# Fitting a helical minibinder to a scorpion venom protein

How do you grip a surface made mostly of loops? This site on a putative scorpion venom protein mixes greasy isoleucines, prolines and aromatic rings with exposed backbone and lysines. A binder has to cover the nonpolar parts without stranding the polar ones.

Target: MKTFISIVVLISIAGTLAQKKTECQESREKALKSNARIKAIIPVCDTNGDYAGLQCHEGSKFCSCWRKDGTPITQPSGKIKACECHRQKDESSKKGLIGAFIPQCAEDGKFHKKQCWGSTGHCWCADPETGKNTTQRVRGKLSC

Starting binder, 63 residues: MTYKELKEVVRRVYREYGKDSGEEELVKLIFKELGVKYTLSNIQLILLVKAIIKEVIEEEANQ

Predicted starting complex, target first:
Amino acid sequence: MKTFISIVVLISIAGTLAQKKTECQESREKALKSNARIKAIIPVCDTNGDYAGLQCHEGSKFCSCWRKDGTPITQPSGKIKACECHRQKDESSKKGLIGAFIPQCAEDGKFHKKQCWGSTGHCWCADPETGKNTTQRVRGKLSC
Amino acid sequence: MTYKELKEVVRRVYREYGKDSGEEELVKLIFKELGVKYTLSNIQLILLVKAIIKEVIEEEANQ
Repeated sequence: MKTFISIVVLISIAGTLAQKKTECQESREKALKSNARIKAIIPVCDTNGDYAGLQCHEGSKFCSCWRKDGTPITQPSGKIKACECHRQKDESSKKGLIGAFIPQCAEDGKFHKKQCWGSTGHCWCADPETGKNTTQRVRGKLSC
Repeated sequence: MTYKELKEVVRRVYREYGKDSGEEELVKLIFKELGVKYTLSNIQLILLVKAIIKEVIEEEANQ
């Protein structure tokens, strides 16, 4: 009786510890297994199993930026190479706060070297890769 | 199906129907040819097909 109970408990624990696939991982697995599926739309998942920000269509020049839940936030483009700026812009815009800072993104999806906060009139220079300030916020002339 | 194969489906449908069809009608015809449902669950494919249509139109105009 005790041995049987212990076996059932271990089986239950092992079942609950089984790796659960994320929505992205499941979508990717389905795309890879199906002969009828279009390989050009096989999603890329990040290390946490969420949809990666940058989604490129294999065999093409087209990439787009997506939310972690797999919702597209840009149109497919031959110029987009990065998505952190678009993700931050999308997050800020979704909050709907009047006068909030909205990052400015370059055509390649990186941060513009010059960032401005329209409601305060302040601008600064930013790292194109991270969007982090490299100068103080200033009102007036700024060259980046 | 590779991107190249997908683009050839788009080109064939465009050559047959495209001069008299809008973009949305072409997308629906292409999805029918692919055997894929035209629904929001396929938004990624819809957006990609639209981008390919624009590219094909440009290429065909230059021939």

Nothing here is measured in a lab: structures and outcomes alike are computed. Each variant is built from, and compared with, the template, meaning the best design so far. Replacements are always in the binder.

## Helix 3 and the target's aromatic rings

Problem: Binder L34 grazes target I38. Q44 rests on target W66 and hydrogen-bonds to the G70 backbone, while E55 meets target F62 and forms a salt bridge with K61. Is the L34F, Q44I, E55I variant predicted to bind tighter or looser?

Solution: Much looser, with no reliable pose. Isoleucine can supply neither the hydrogen bond nor the salt bridge, a plausible cost.

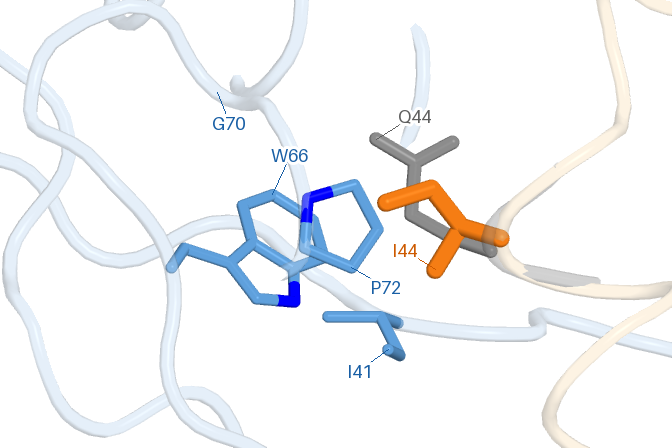
Q44I near target I41, W66, G70 and P72, with the old side chain gray, the new one orange and target residues blue. Each close-up shows one of several predicted models, with close polar atoms joined by dashes; the description keeps to bonds found in a majority of the models.

Problem: Binder T2 and N62 have no steady target contact, and Q44 engages target W66 and G70. Do T2S, Q44N and N62K impair predicted binding?

Solution: No, they improve it, and this becomes the template. The shorter N44 still lies against target W66 but lacks the G70 hydrogen bond, and the other two remain uninvolved. These contacts don't explain the gain.

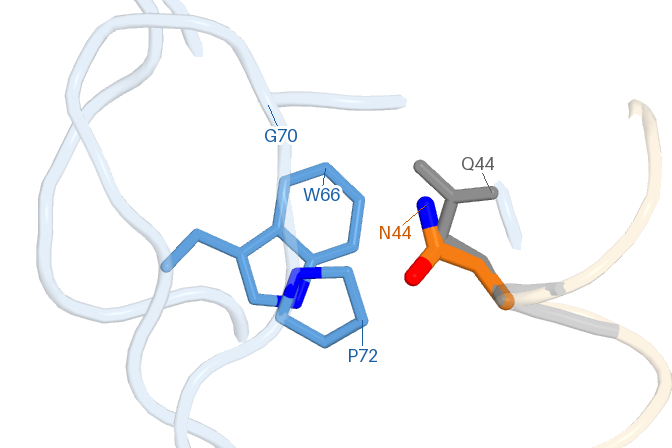
Q44N beside target W66, G70 and P72.

Problem: Binder V36 brushes target I38, L47 sits on target P72 and P76, and L48 on H57 and F62. True or false: V36L, L47F and L48V would favor binding in the model.

Solution: False; they strongly disfavor it, and no clear pose emerges. All three stay hydrophobic, so shape may matter: phenylalanine is bulkier than leucine, while valine reaches less far and suits helices less well.

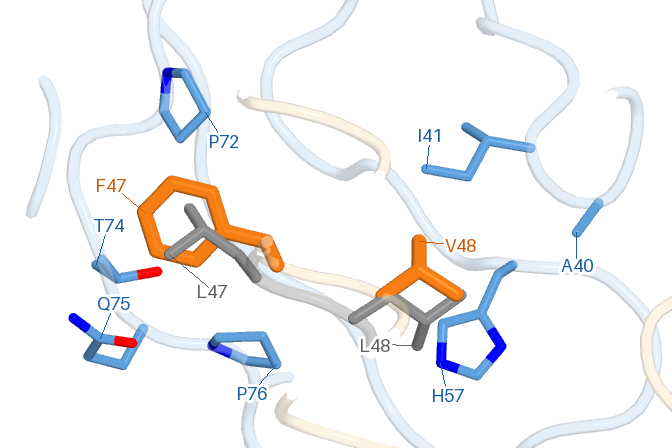
L47F and L48V near target H57, P72 and P76.

Problem: Binder M1 touches target I38 and makes backbone hydrogen bonds with R37 and K39. V36 grazes target I38, and N44 lies on W66. With M1P, V36F and N44Y, should we expect improvement?

Solution: No, expect a steep decline, with placement uncertain. Proline restricts the terminal backbone, and the two new aromatic rings may crowd the interface.

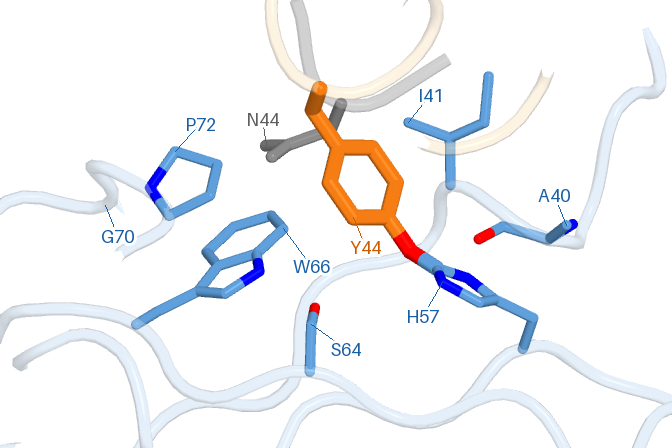
N44Y near target I41, H57 and W66.

Problem: Binder N44 contacts target W66, while V49 has no lasting target partner. Would N44P with V49I be a predicted upgrade?

Solution: Yes, an upgrade, and the new template. P44 nestles against target I41 as well as W66, and I49 stays off the interface. Proline's compact ring may suit this nonpolar spot, and helices tolerate it near their start, though I49 could also contribute.

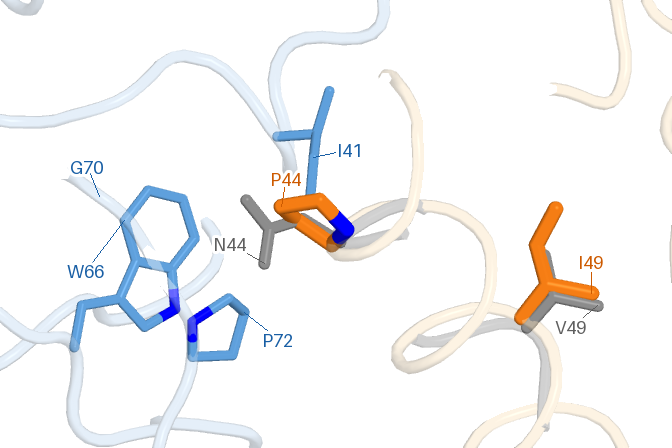
N44P and V49I, with target I41, W66, G70 and P72.

## The binder's N-terminus and neighboring contacts

Problem: Binder Y3 covers target A40, G59 and S60. L48 meets target I41, H57 and F62, and A51 meets F62 and P76. How do Y3L, L48V and A51Q affect the computed favorability of binding?

Solution: It drops sharply, leaving no dependable pose. Two side chains shrink while a third grows where space may be scarce. L48V has now appeared in two large losses, but never alone.

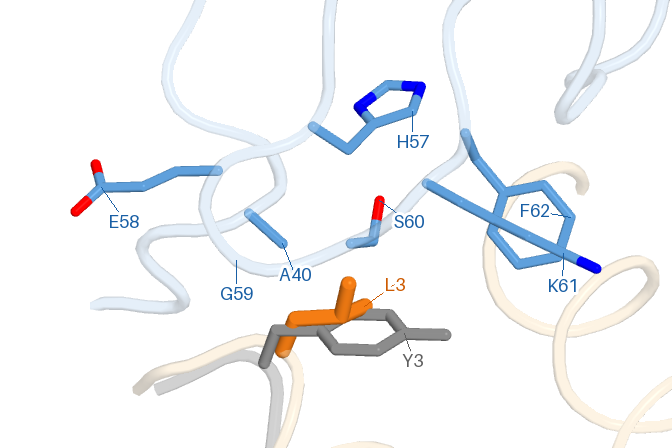
Y3L laid onto the earlier design's pose, near target A40, G59 and S60.

Problem: Binder Y3 spans target A40, G59 and S60, L34 skims target I38, and L45 presses on it. Is the Y3G, L34Q, L45V variant modelled as tighter or looser?

Solution: Far looser. G3 only brushes target E58, G59 and S60, V45 shifts to target A40, and binder M1 loses its backbone bond to target K39. Binder Q34 and V36 now lean on target I38, and binder I52 on target F62, but this apparently cannot make up for what is lost.

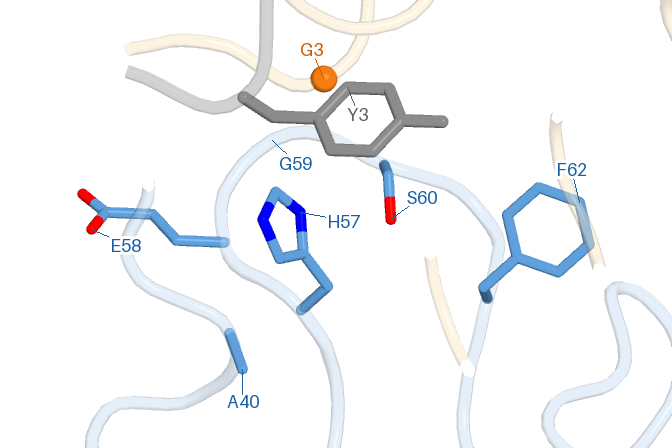
Y3G beside target A40, E58, G59 and S60.

Problem: Binder M1 touches target I38 and bonds to the backbone of A36, R37 and K39. V36 grazes target A36 and I38, and A51 abuts F62 and P76. Do M1H, V36G and A51K impair predicted binding?

Solution: Yes, severely, and the pose is unresolved. Histidine keeps the same backbone groups, so likelier problems are lost nonpolar packing, a floppier loop, or a long, charged lysine where alanine fitted.

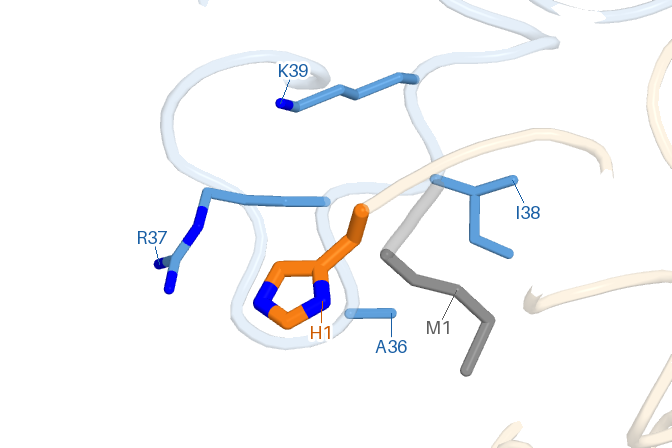
M1H laid onto the earlier design's pose, beside target A36, R37, I38 and K39.

Problem: Binder L34 lightly touches target I38, and L47 covers target P72 and P76. True or false: L34F with L47K is predicted to favor binding.

Solution: False; binding is expected to suffer badly, and no convincing pose appears. Proline rings offer lysine's charge no partner, although L34F, also present in the first variant, may share the blame.

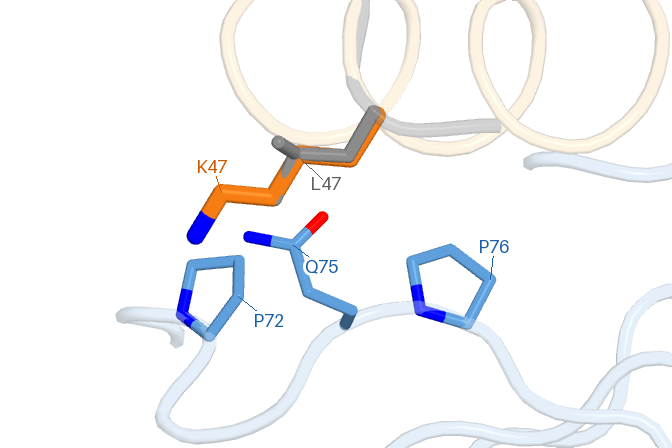
L47K laid onto the earlier design's pose, near target P72, Q75 and P76.

Problem: Binder Y3 lies across target A40, G59 and S60, and P44 against target I41 and W66. Should we expect Y3Q and P44I to improve the binder?

Solution: No, expect a large decline, without a settled pose. Glutamine lacks tyrosine's flat face, and branched isoleucine may fit poorly beside target W66.

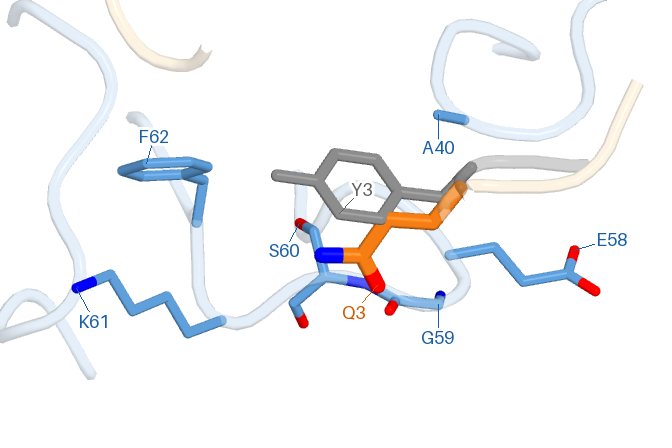
Y3Q laid onto the earlier design's pose, near target A40, G59 and S60.

## Around target W66, G70 and I38

Problem: Binder D20 has no steady target contact, V36 skims target A36 and I38, and P44 rests on target I41 and W66. Would D20Y, V36I and P44N be an upgrade in the model?

Solution: Yes, and all three enter the template. N44 now packs against target W66 and hydrogen-bonds to both it and the G70 backbone, while binder L48 gains target A40. Y20 makes no steady contact and I36 only light ones. The earlier N44 lacked these hydrogen bonds, so the surrounding replacements may help seat it.

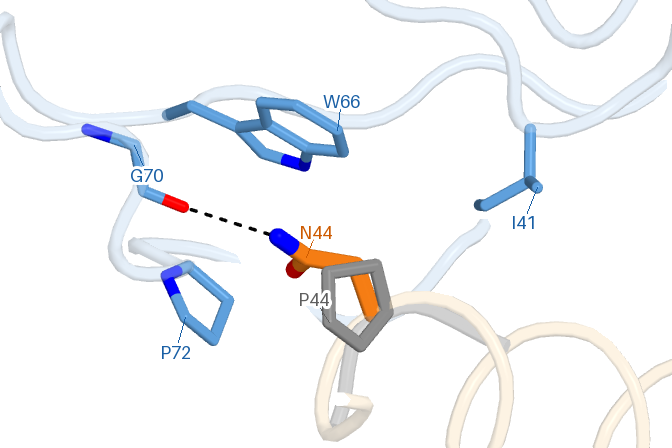
P44N among target I41, W66, G70 and P72.

Problem: Binder I36 brushes target A36 and I38, and N44 hydrogen-bonds to target W66 and G70. How do I36V and N44G affect the computed favorability of binding?

Solution: It falls a long way. G44 scarcely reaches target H57 and W66, V36 grazes only I38, and binder L48 loses target A40. Earlier templates carried V36, so suspicion falls on glycine, which has no side chain for packing or hydrogen bonding.

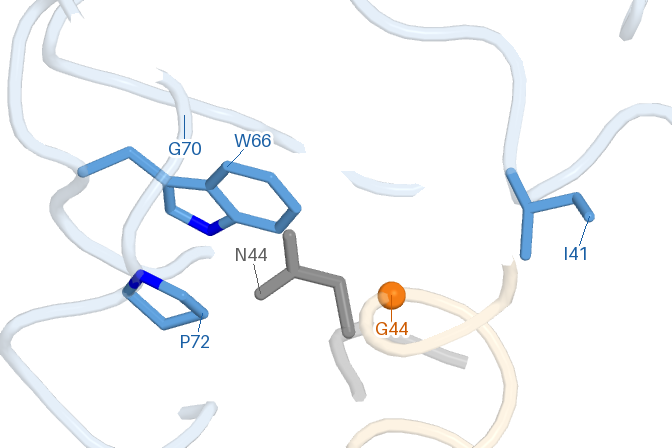
N44G near target I41, W66, G70 and P72.

Problem: Binder I43 sits on target P72, L45 on target I38 and I41, and E55 pairs with target K61 while touching F62. Is the I43Q, L45K, E55R variant predicted to be tighter or looser?

Solution: Much looser, with no trustworthy pose. Polar groups replace two greasy contacts, and arginine could turn the attraction to target K61 into repulsion.

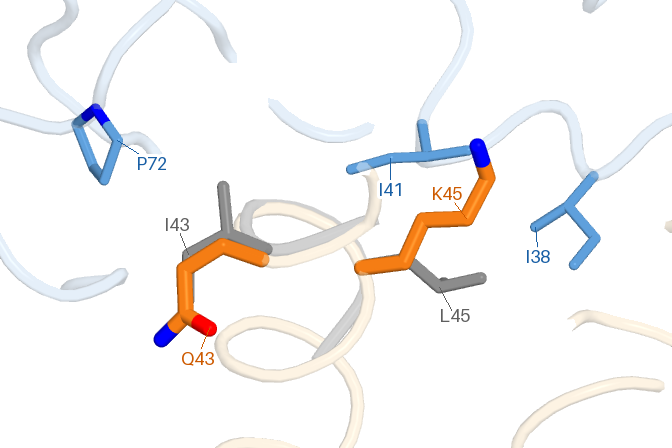
L45K and I43Q laid onto the earlier design's pose, near target I38, I41 and P72.

Problem: Binder M1 holds the target's A36–K39 loop, N44 bonds to target W66 and G70, and I52 grazes target F62. Do M1Q, N44Q and I52P impair modelled binding?

Solution: Yes, greatly, and the binder finds no clear position. The starting design accommodates Q44, so a stronger suspect is proline in the middle of helix 3, where it interrupts backbone hydrogen bonding.

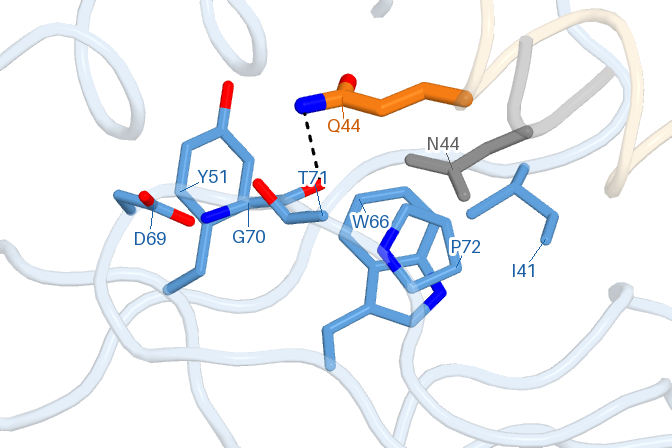
N44Q near target I41, W66, G70 and P72.

## The center and edges of the site

Problem: Binder Y3 covers target A40, G59 and S60, N44 engages target W66 and G70, and E55 meets target K61 and F62. True or false: Y3K, N44W and E55I would favor predicted binding.

Solution: False; they heavily disfavor it, and no reliable pose results. The tyrosine ring and salt-bridging acid are both gone, and tryptophan may be too large for asparagine's niche.

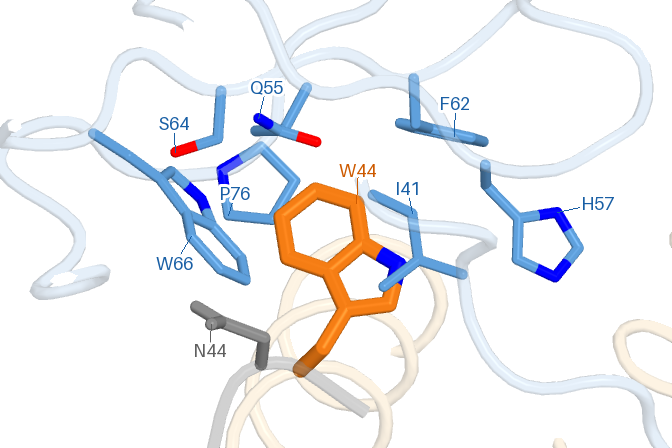
N44W near target I41, H57, F62 and W66.

Problem: Binder L34 and I36 both skim target A36 and I38, and I52 skims target F62. Should we expect improvement from L34V, I36F and I52L?

Solution: No, expect a major decline. F36 packs against target I38, while V34 and L52 stay marginal. Binder N44 loses its hydrogen bonds to target W66 and G70, and L48 loses target A40. Changes at the edge may be unseating the center.

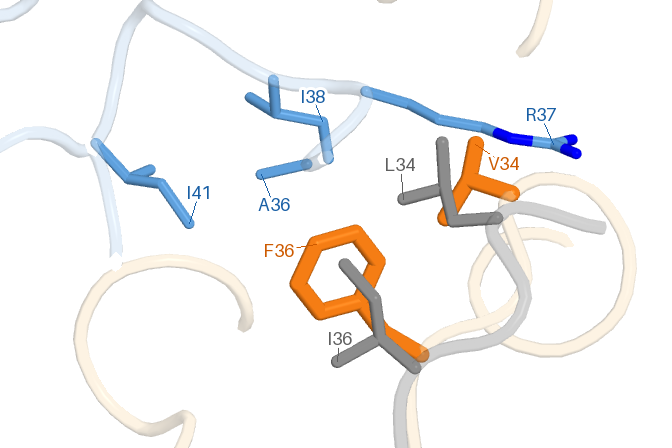
I36F and L34V near target A36, R37, I38 and I41.

Problem: Binder N44 bonds to target W66 and G70, L47 covers target P72 and P76, and A51 abuts target F62 and P76. Would N44V, L47S and A51F be a predicted upgrade?

Solution: No, a big downgrade, with the pose undetermined. Valine's side chain cannot hydrogen-bond, serine probably leaves the prolines uncovered, and phenylalanine may overfill alanine's space.

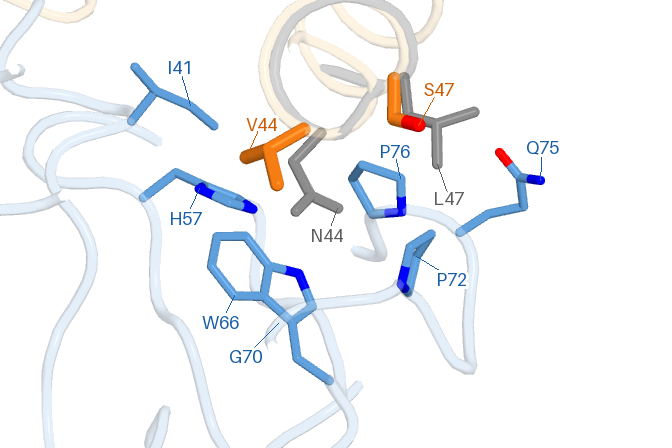
N44V and L47S laid onto the earlier design's pose, near target W66, G70, P72 and P76.

Problem: Binder E5, in helix 1, has no steady target contact, while N44 bonds to target W66 and G70. How do E5K and N44E affect the computed favorability of binding?

Solution: It goes down sharply. E44 still touches target W66, but its hydrogen bonds are gone, as is binder L48's contact with target A40. Glutamate cannot donate to a backbone carbonyl and is costly to bury. K5 makes no steady contact, though an indirect effect is possible.

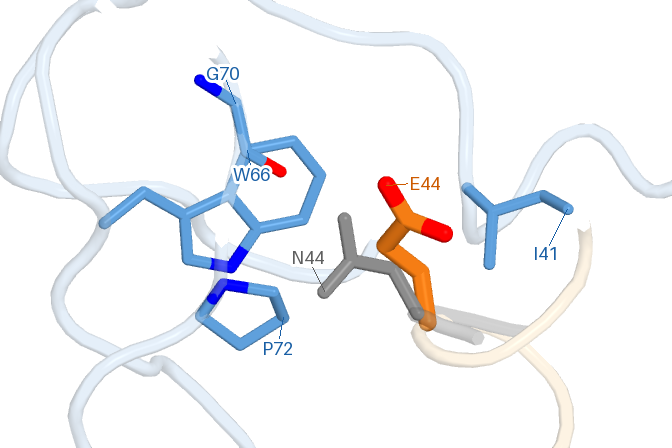
N44E beside target I41, W66, G70 and P72.

## What this target wants

The best design carries T2S, D20Y, V36I, Q44N, V49I and N62K. It is predicted to bind far better than the start, with a confidently modelled interface.

Final binder: MSYKELKEVVRRVYREYGKYSGEEELVKLIFKELGIKYTLSNINLILLIKAIIKEVIEEEAKQ

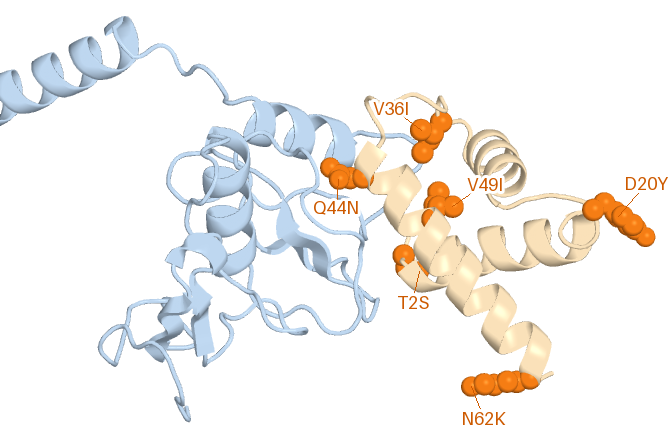
The final complex, with the target pale blue, the binder pale orange and side chains that differ from the start as orange spheres.

Every variant combines replacements, so individual preferences are inferences. The predictions favor aliphatic side chains along binder helix 3: I43 and L47 on the target's prolines, L45 on target I38 and I41, L48 on target A40, H57 and F62, and a small A51 against target F62 and P76. At binder position 44 they favor a compact, neutral residue beside target W66: asparagine in the best design, with proline also tolerated.

At the edges, they favor keeping binder M1 along the target's A36–K39 loop, Y3's ring over target A40, G59 and S60, and acidic E55 opposite target K61. They argue against charges on the greasy contacts, extra bulk at binder positions 44 and 51, aromatic rings at 34 and 36, glycine in place of a packing side chain, and proline midway along helix 3.